# Designing a nanobody against a streptococcal FabZ protein

How do you bind a surface where acidic and basic side chains sit close together, next to a run of hydrophobic ones? A charge that suits one residue may repel its neighbor, and any polar group that gets buried needs a partner to replace water. That is the problem posed by this site on a Streptococcus 3-hydroxyacyl-ACP dehydratase of the FabZ family, a fatty acid synthesis enzyme.

All structures and outcomes here are model predictions, and experiments could show something different.

Target sequence: MDKISMIDNIIYLDTHRIITERRLTMSEDVFGDHFPLFPVLPGVLLLEMISQSLTLFLASFQFPNFFELNFEKVKFQNYARPGDCLKAEIVLKKETIKEYTFSADIKTDTKSIAKIKKIKIIKKGY

Starting nanobody: QVQLQESGGGLVQPGGSLRLSCAASGTTLIGHLVGWYRQAPGKERELVASIGRGDRTAYAESVEGRFTISRDNVKNTLYLQMNSLKPEDTAMYYCRDFNTNSWGQGTQVTVSS

Predicted starting complex, target first:
Amino acid sequence: MDKISMIDNIIYLDTHRIITERRLTMSEDVFGDHFPLFPVLPGVLLLEMISQSLTLFLASFQFPNFFELNFEKVKFQNYARPGDCLKAEIVLKKETIKEYTFSADIKTDTKSIAKIKKIKIIKKGY
Amino acid sequence: QVQLQESGGGLVQPGGSLRLSCAASGTTLIGHLVGWYRQAPGKERELVASIGRGDRTAYAESVEGRFTISRDNVKNTLYLQMNSLKPEDTAMYYCRDFNTNSWGQGTQVTVSS
């Protein structure tokens, strides 16, 4: 299955956070010609960037047996457009026996694109 | 079976240079997100350098300007050129292929006066 990669590289990774980047160009299939006069990245692909970044982070725990991913309090603040270099920062906020809780922020050098206050990941077996 | 094998570590004086290699088998590194980690005694493993799509690179602040990550698609090998080495660079160095979630076994770098 060919999944659109929303990650060009990992900028930072430790036990509490990950920062990834993705440069957007006009030739990207991610724009899909749906907005010929004003190309913008669909919000679902911003969430996909966060999901792929979380997958990379969670693989560092060696047991990424997670059952579901829930995004809460999503705010899309500005459009992401061709020429933008997106940086997604995802921070581990809380770990319990049943779940992890993260926050996420996607931004460029000049603007905030999306913020998600709470991302919950349910551990498999709970 | 994916295997990553590091080499090129050793003992070096401060200011010296080493080149680490990570040979991959059972997978290609072409187009993969790959990187070098290090772990000093008593410290957590940290990402030192990464190379991703379009050969875009990133470095930890502590090594910026001194280390260079690269890969050779013909030899299917990831490299880390380490210049101007400091005692604080002393660590076990690991390569990782993020696409396959594979790790090498590590190569020791020791920088001592």

Numbering runs sequentially along each chain, with no antibody scheme. The site takes in target strand residues Asp8 to Ile11, Leu13 and Glu21 to Arg23, nearby loops, and helical residues Leu56, Ala59 and Ser60. Every substitution is in the nanobody, and each variant is built on the running best and compared with it.

## 1. Gly54 to Arg

Gly54, in CDR2, has no lasting contact with the target. With arginine here, the variant outperforms the starting design in silico by a wide margin and becomes the running best.

Arg54 forms salt bridges with target Asp8 and Glu28. Reaching these carboxylates from a previously unused position probably outweighs both the nearby positive charge of target Arg22 and the loss of binder Leu33's contact with target Asn9.

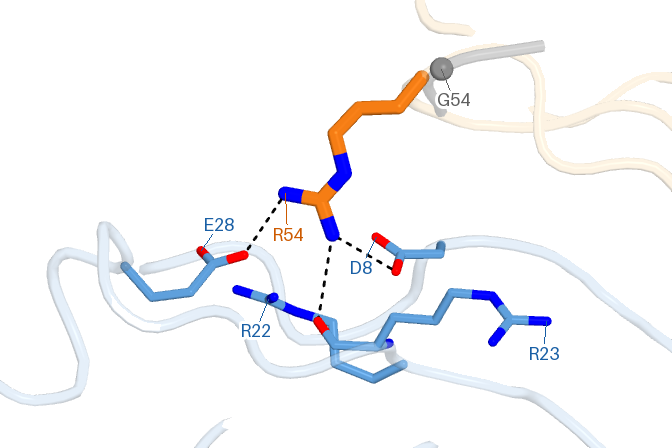
Gly54 to Arg beside target Asp8, Arg22, Arg23 and Glu28, with old side chains in gray, new ones in orange and target residues in blue throughout the close-ups. Throughout, dashed lines are the polar contacts of just the one model drawn; the text goes by what most predictions agree on, which may be fewer bonds.

## 2. Arg96 to Tyr

In CDR3, Arg96 hydrogen-bonds to target Ser60. The tyrosine variant is predicted to bind much more weakly, so arginine stays.

Tyr96 only grazes target Ala59. Elsewhere, binder Gly52 loses its backbone hydrogen bond to target Asn9, and binder Leu47 replaces Phe98 against target Leu13. A rigid ring likely cannot place a polar group where flexible arginine does.

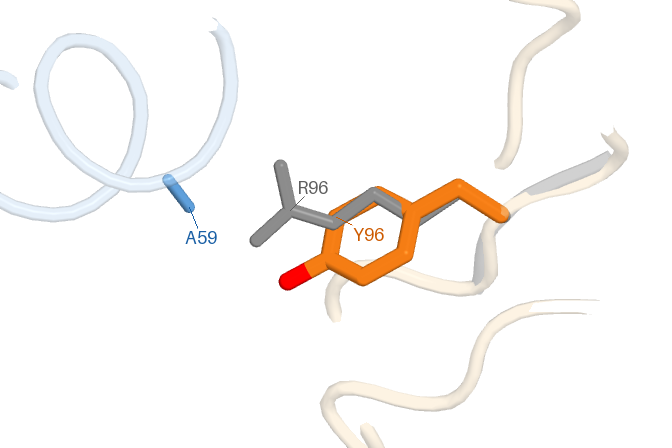
Arg96 to Tyr near target Ala59, with the old binder superposed on the new pose.

## 3. Asn101 to Asp

Asn101, also in CDR3, makes a hydrogen bond to the backbone of target Ala59. Its acidic counterpart underperforms in silico and is dropped.

Asp101 hardly meets Ala59. Binder Leu33 picks up target Ile4 and Asn9, but the Gly52 hydrogen bond and Phe98's contact with target Leu13 disappear. Aspartate cannot donate to a backbone carbonyl, and a negative charge without a partner may be the larger cost.

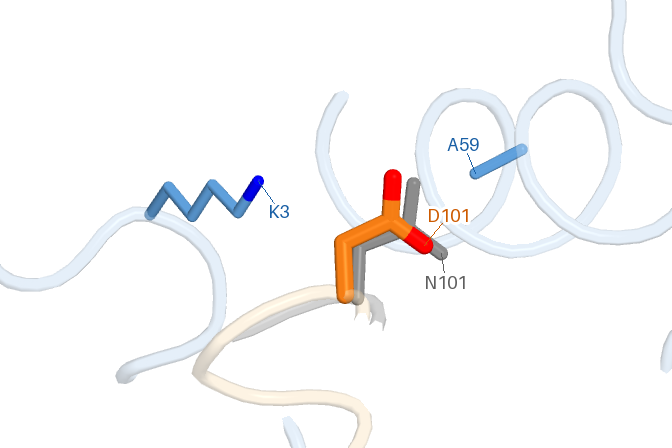
Asn101 to Asp with target Lys3 and Ala59, the old binder overlaid on the new pose.

## 4. Leu33 to Ile and Arg56 to Tyr

Leu33, in CDR1, rests against target Ile10 and Leu56. Arg56, in CDR2, lies against target Asp8, bonds to Asn9 through its backbone and forms a salt bridge with Glu21, but sits close to the like-charged Arg23. Together, the substitutions give tighter predicted binding, and both enter the running best.

Ile33 contacts target Ile7, Asn9 and Ile10. Tyr56 gives up the salt bridge, keeps the backbone bond and lies against target Asp8 and Arg23. Trading repulsion for packing could help, as could the different shape of isoleucine, but the two effects cannot be separated.

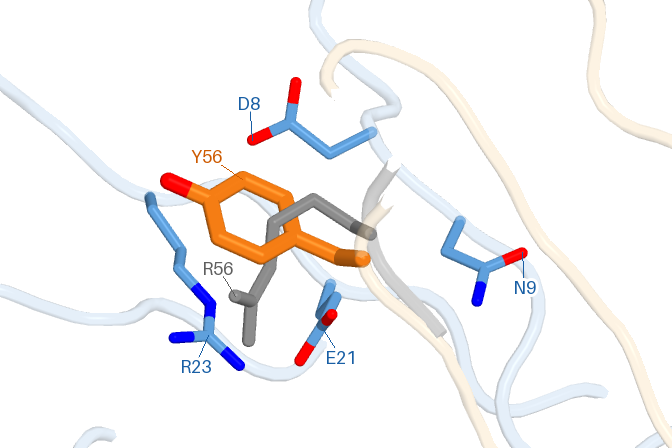
Arg56 to Tyr among target Asp8, Asn9, Glu21 and Arg23.

## 5. Gly52 to Thr

The backbone of Gly52, in CDR2, hydrogen-bonds to target Asn9. Threonine underperforms badly in silico, and glycine is retained.

The variant has no reliably placed complex, so there are no new contacts to read. Plausibly, the loop runs too close to the target strand to admit a side chain, or needs a conformation that favors glycine.

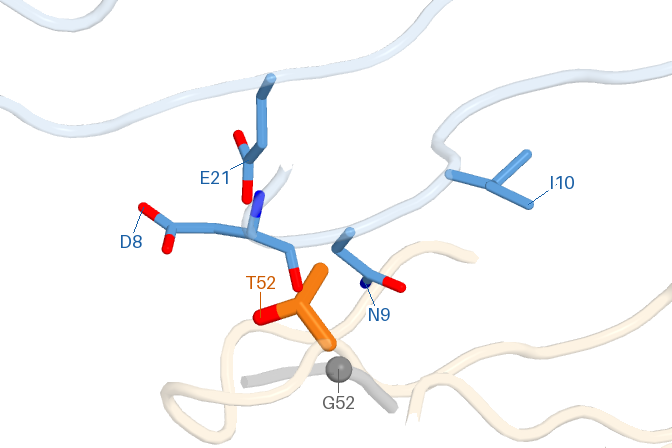
Gly52 to Thr, with the variant superposed on the earlier pose beside target Asp8, Asn9, Ile10 and Glu21.

## 6. Ser50 to Gln

Ser50, in CDR2, hydrogen-bonds to target Asn9 and the backbone of Ile10. Predicted binding is far weaker with glutamine, which is not kept.

The binding arrangement becomes uncertain. Glutamine can make hydrogen bonds, but its amide is probably too far from the main chain for a gap that a short hydroxyl side chain spans.

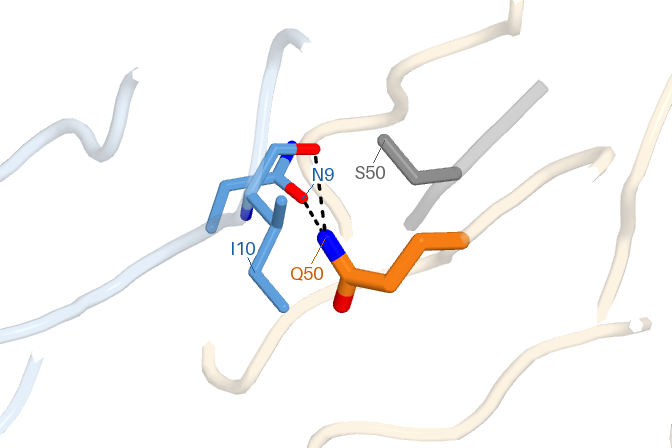
Ser50 to Gln next to target Asn9 and Ile10.

## 7. Phe98 to Leu

The ring of Phe98, in CDR3, covers target Ile10 and Leu13. The leucine variant is predicted to bind more weakly, leaving the running best unchanged.

Leu98 keeps target Ile10 but exchanges Leu13 for Leu56. Binder Glu44, Leu47 and Arg53 gain contacts, while Ile33 loses target Ile10 and Tyr56 loses target Asp8. Leucine is hydrophobic too, so the likely issue is a poorer match in shape.

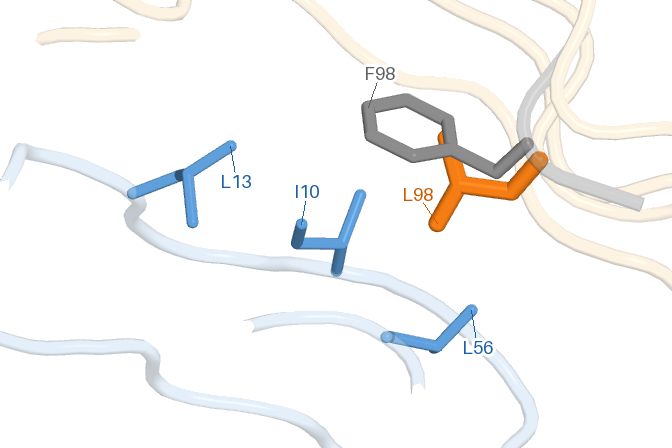
Phe98 to Leu against target Ile10, Leu13 and Leu56.

## 8. Arg53 to Lys and Asn101 to Val

Arg53, in CDR2, lies against target Ser5 and Asp8, near Arg22, and holds Asp8 through both a salt bridge and a backbone-to-backbone hydrogen bond. Asn101 only brushes target Ala59 in the current model. The pair performs about level with the running best in silico, and neither substitution is adopted.

Lys53 keeps the backbone bond and packing with Asp8 and hydrogen-bonds to Ser5, but lacks the salt bridge. Val101 skims target Ala59 and Ser60, and binder Arg96 loses its bond to Ser60. Those lost bonds seem dispensable here, although opposing effects could be cancelling.

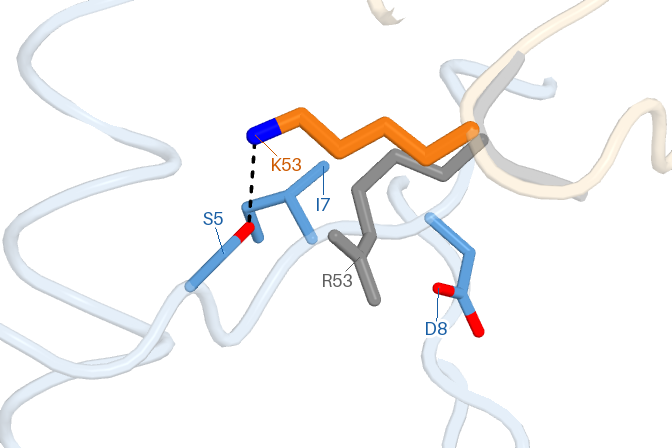
Arg53 to Lys alongside target Ser5, Ile7 and Asp8.

## 9. Ile51 to Leu and Asn101 to Phe

Ile51, in CDR2, makes only glancing contact with target Asn9, as Asn101 does with target Ala59. This combination underperforms in silico and is set aside.

Leu51 remains marginal, while Phe101 settles against target Leu56 and Ala59. Binder Ile33 gains target Ile4, Arg53 forms a salt bridge with target Asp2, and Arg96 bonds to the Ala59 backbone. These added contacts do not explain the decline, and neither substitution can be singled out.

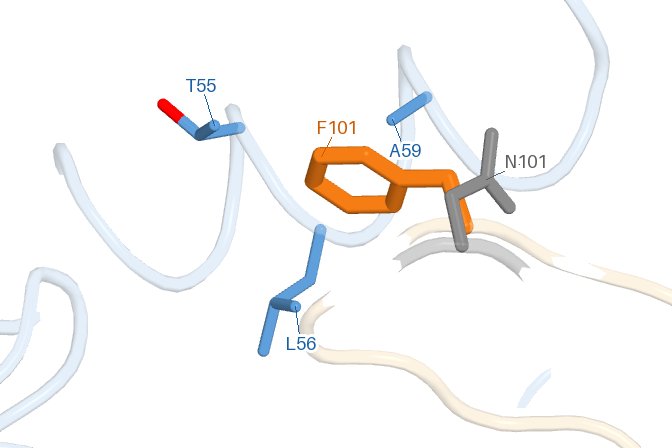
Asn101 to Phe near target Thr55, Leu56 and Ala59.

## 10. Ser50 to Val and Arg53 to Lys

Ser50 supplies hydrogen bonds to target Asn9 and Ile10, while Arg53 engages target Ser5 and Asp8. Replacing both sharply weakens predicted binding, so neither change carries forward.

No dependable pose emerges. Lys53 was tolerated in variant 8, which casts suspicion on valine, a residue with no hydroxyl to offer the target strand. That remains an inference, because valine is not tested alone.

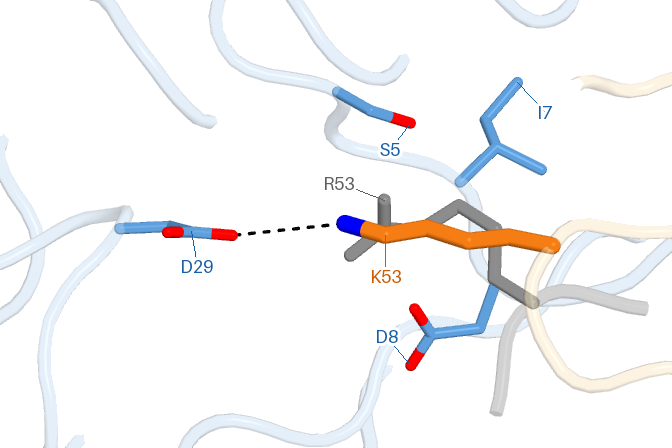
Arg53 to Lys with target Ser5, Ile7, Asp8 and Asp29.

## 11. Arg53 to Trp

Here Arg53 changes alone, starting from its packing with target Ser5 and its ionic and backbone bonds to Asp8. Tryptophan underperforms heavily in silico and is rejected.

The model cannot settle on a complex. Since lysine managed without the salt bridge, a likelier explanation is that the bulky, neutral indole disrupts the close approach to Asp8 that a slender cationic chain allows.

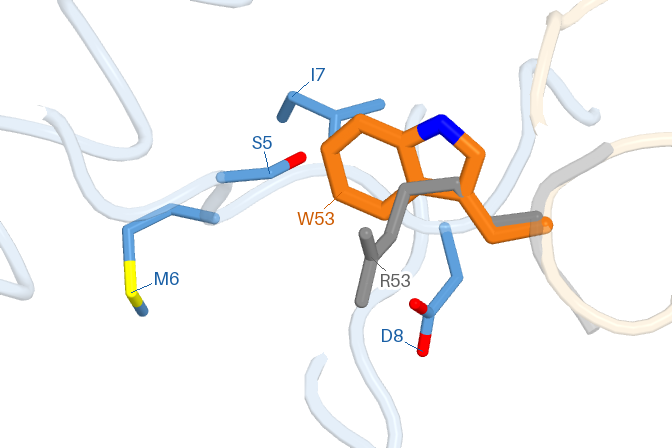
Arg53 to Trp, with the variant overlaid on the earlier pose near target Ser5, Met6, Ile7 and Asp8.

## 12. Ser50 to Thr

Ser50 still bonds to target Asn9 and the Ile10 backbone. With threonine, the nanobody is predicted to bind more tightly, and this becomes the running best.

Thr50 makes the same hydrogen bonds, so the contacts alone do not account for the gain. Its extra methyl may steady the hydroxyl or favor the local strand conformation. Valine has nearly the same shape, so the contrast with variant 10 suggests the hydroxyl matters.

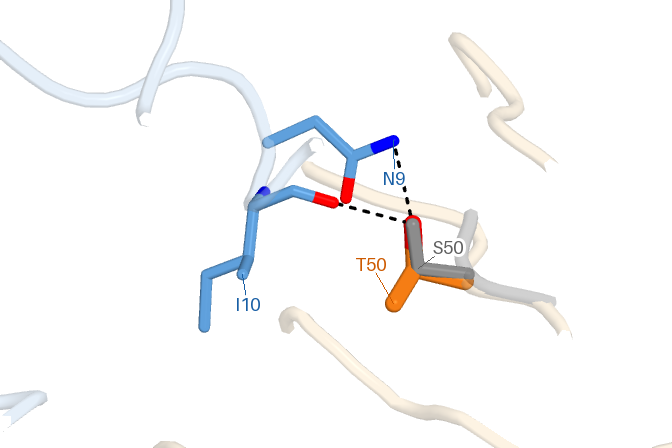
Ser50 to Thr beside target Asn9 and Ile10.

## 13. Tyr56 to Met

Tyr56 lies against target Asp8 and Arg23, with its backbone bonded to Asn9. Methionine leaves predicted binding essentially unchanged, and tyrosine stays.

Met56 preserves those contacts and adds target Glu21, while binder Ile33 gains target Asp8. An aromatic ring appears unnecessary, as a sizable neutral side chain can cover the same surface.

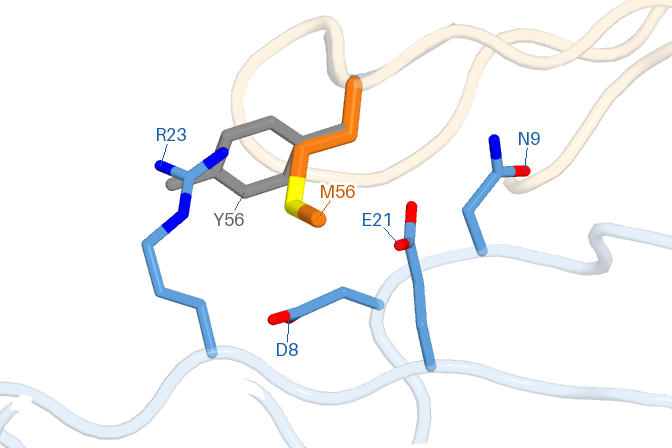
Tyr56 to Met among target Asp8, Asn9, Glu21 and Arg23.

## 14. Gly52 to Ser

In the current model, Gly52 lightly brushes target Asp8 and Asn9. The serine variant is predicted to bind far more weakly and is discarded.

Ser52 presses against Asn9, and its neighbors shift. Binder Arg53 loses its packing with target Ser5 and Asp8 and picks up Asp2 and the Ile4 backbone, while Ile33 trades target Ile10 for Asp8. Taken with the threonine result, this suggests that even a small side chain displaces the loop.

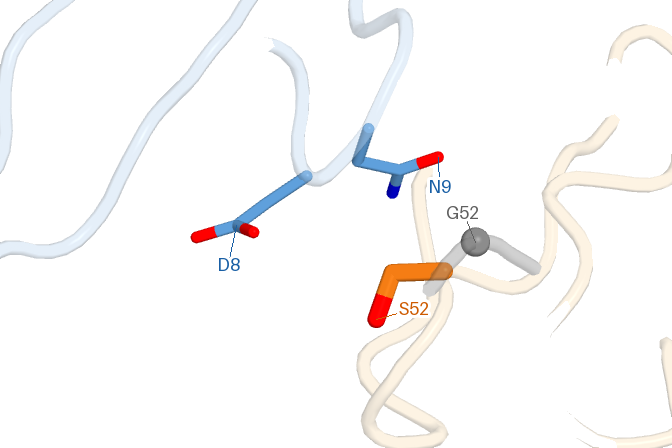
Gly52 to Ser next to target Asp8 and Asn9.

## 15. Phe98 to Leu with Thr50 present

Phe98 still spans target Ile10 and Leu13, and leucine now replaces it on the Thr50 background. The variant falls far short of the running best in silico, so phenylalanine remains.

Again Leu98 touches target Ile10 and Leu56 and misses Leu13. The repeat supports a poorer fit, though the contacts do not show why the penalty is larger this time.

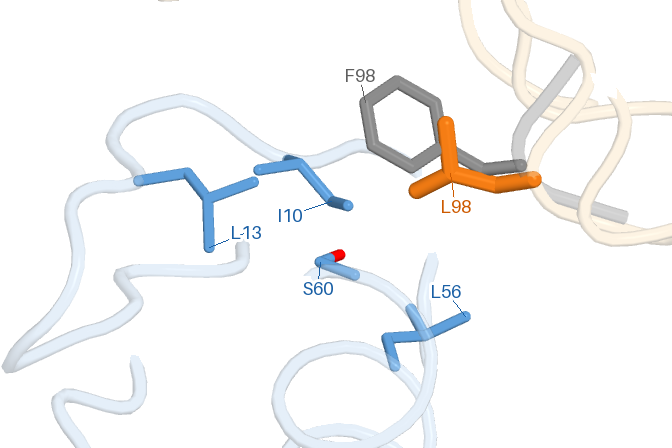
Phe98 to Leu with target Ile10, Leu13, Leu56 and Ser60.

## 16. Phe98 to Trp

A larger ring takes the place of Phe98 over target Ile10 and Leu13. Predicted binding weakens, and the substitution is not kept.

Trp98 reaches target Ile10, Leu13 and Leu56, but binder Asn101 loses its hydrogen bond to the target Ala59 backbone. Keeping Leu13 is evidently not enough. The extra bulk may nudge CDR3 out of place, making phenylalanine the best size and shape of those tried.

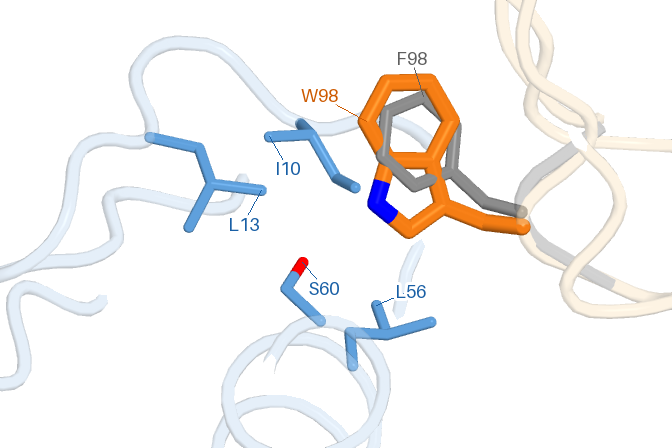
Phe98 to Trp against target Ile10, Leu13, Leu56 and Ser60.

## The final design and what this target wants

The overall best is variant 12, which carries Leu33 to Ile, Ser50 to Thr, Gly54 to Arg and Arg56 to Tyr. It far outperforms the starting nanobody in silico, with a confidently modelled interface.

Final sequence: QVQLQESGGGLVQPGGSLRLSCAASGTTLIGHIVGWYRQAPGKERELVATIGRRDYTAYAESVEGRFTISRDNVKNTLYLQMNSLKPEDTAMYYCRDFNTNSWGQGTQVTVSS

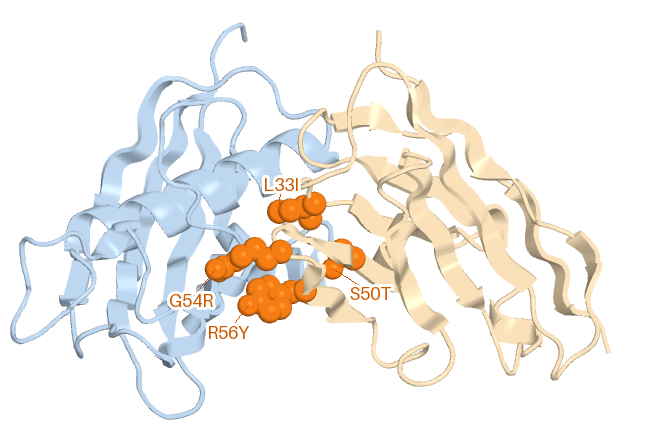
The final complex, with the target in pale blue, the binder in pale orange and side chains that differ from the start as orange spheres.

The predictions favor a CDR2 fitted closely along the target strand from Asp8 to Ile11. That means a short hydroxyl side chain at binder position 50, preferably threonine, and glycine at 52. Position 53 suits a slender cationic residue beside target Asp8, and arginine at 54 reaches both Asp8 and Glu28. At 56, neutral tyrosine or methionine can lie against target Arg23.

Around that loop, the favored design has Ile33 on target Asn9 and Ile10, Ala58 on target Ile11, and Phe98 across target Ile10 and Leu13. Arg96 and Asn101 offer hydrogen bonds to target Ser60 and the Ala59 backbone, though these bonds come and go between models.

The predictions disfavor side chains at 52, a long or nonpolar residue at 50, bulky rings at 53 or 96, a negative charge at 101, and either shrinking or enlarging Phe98. Several variants add contacts and still underperform in silico, so judge a substitution by how well it fits and what it displaces.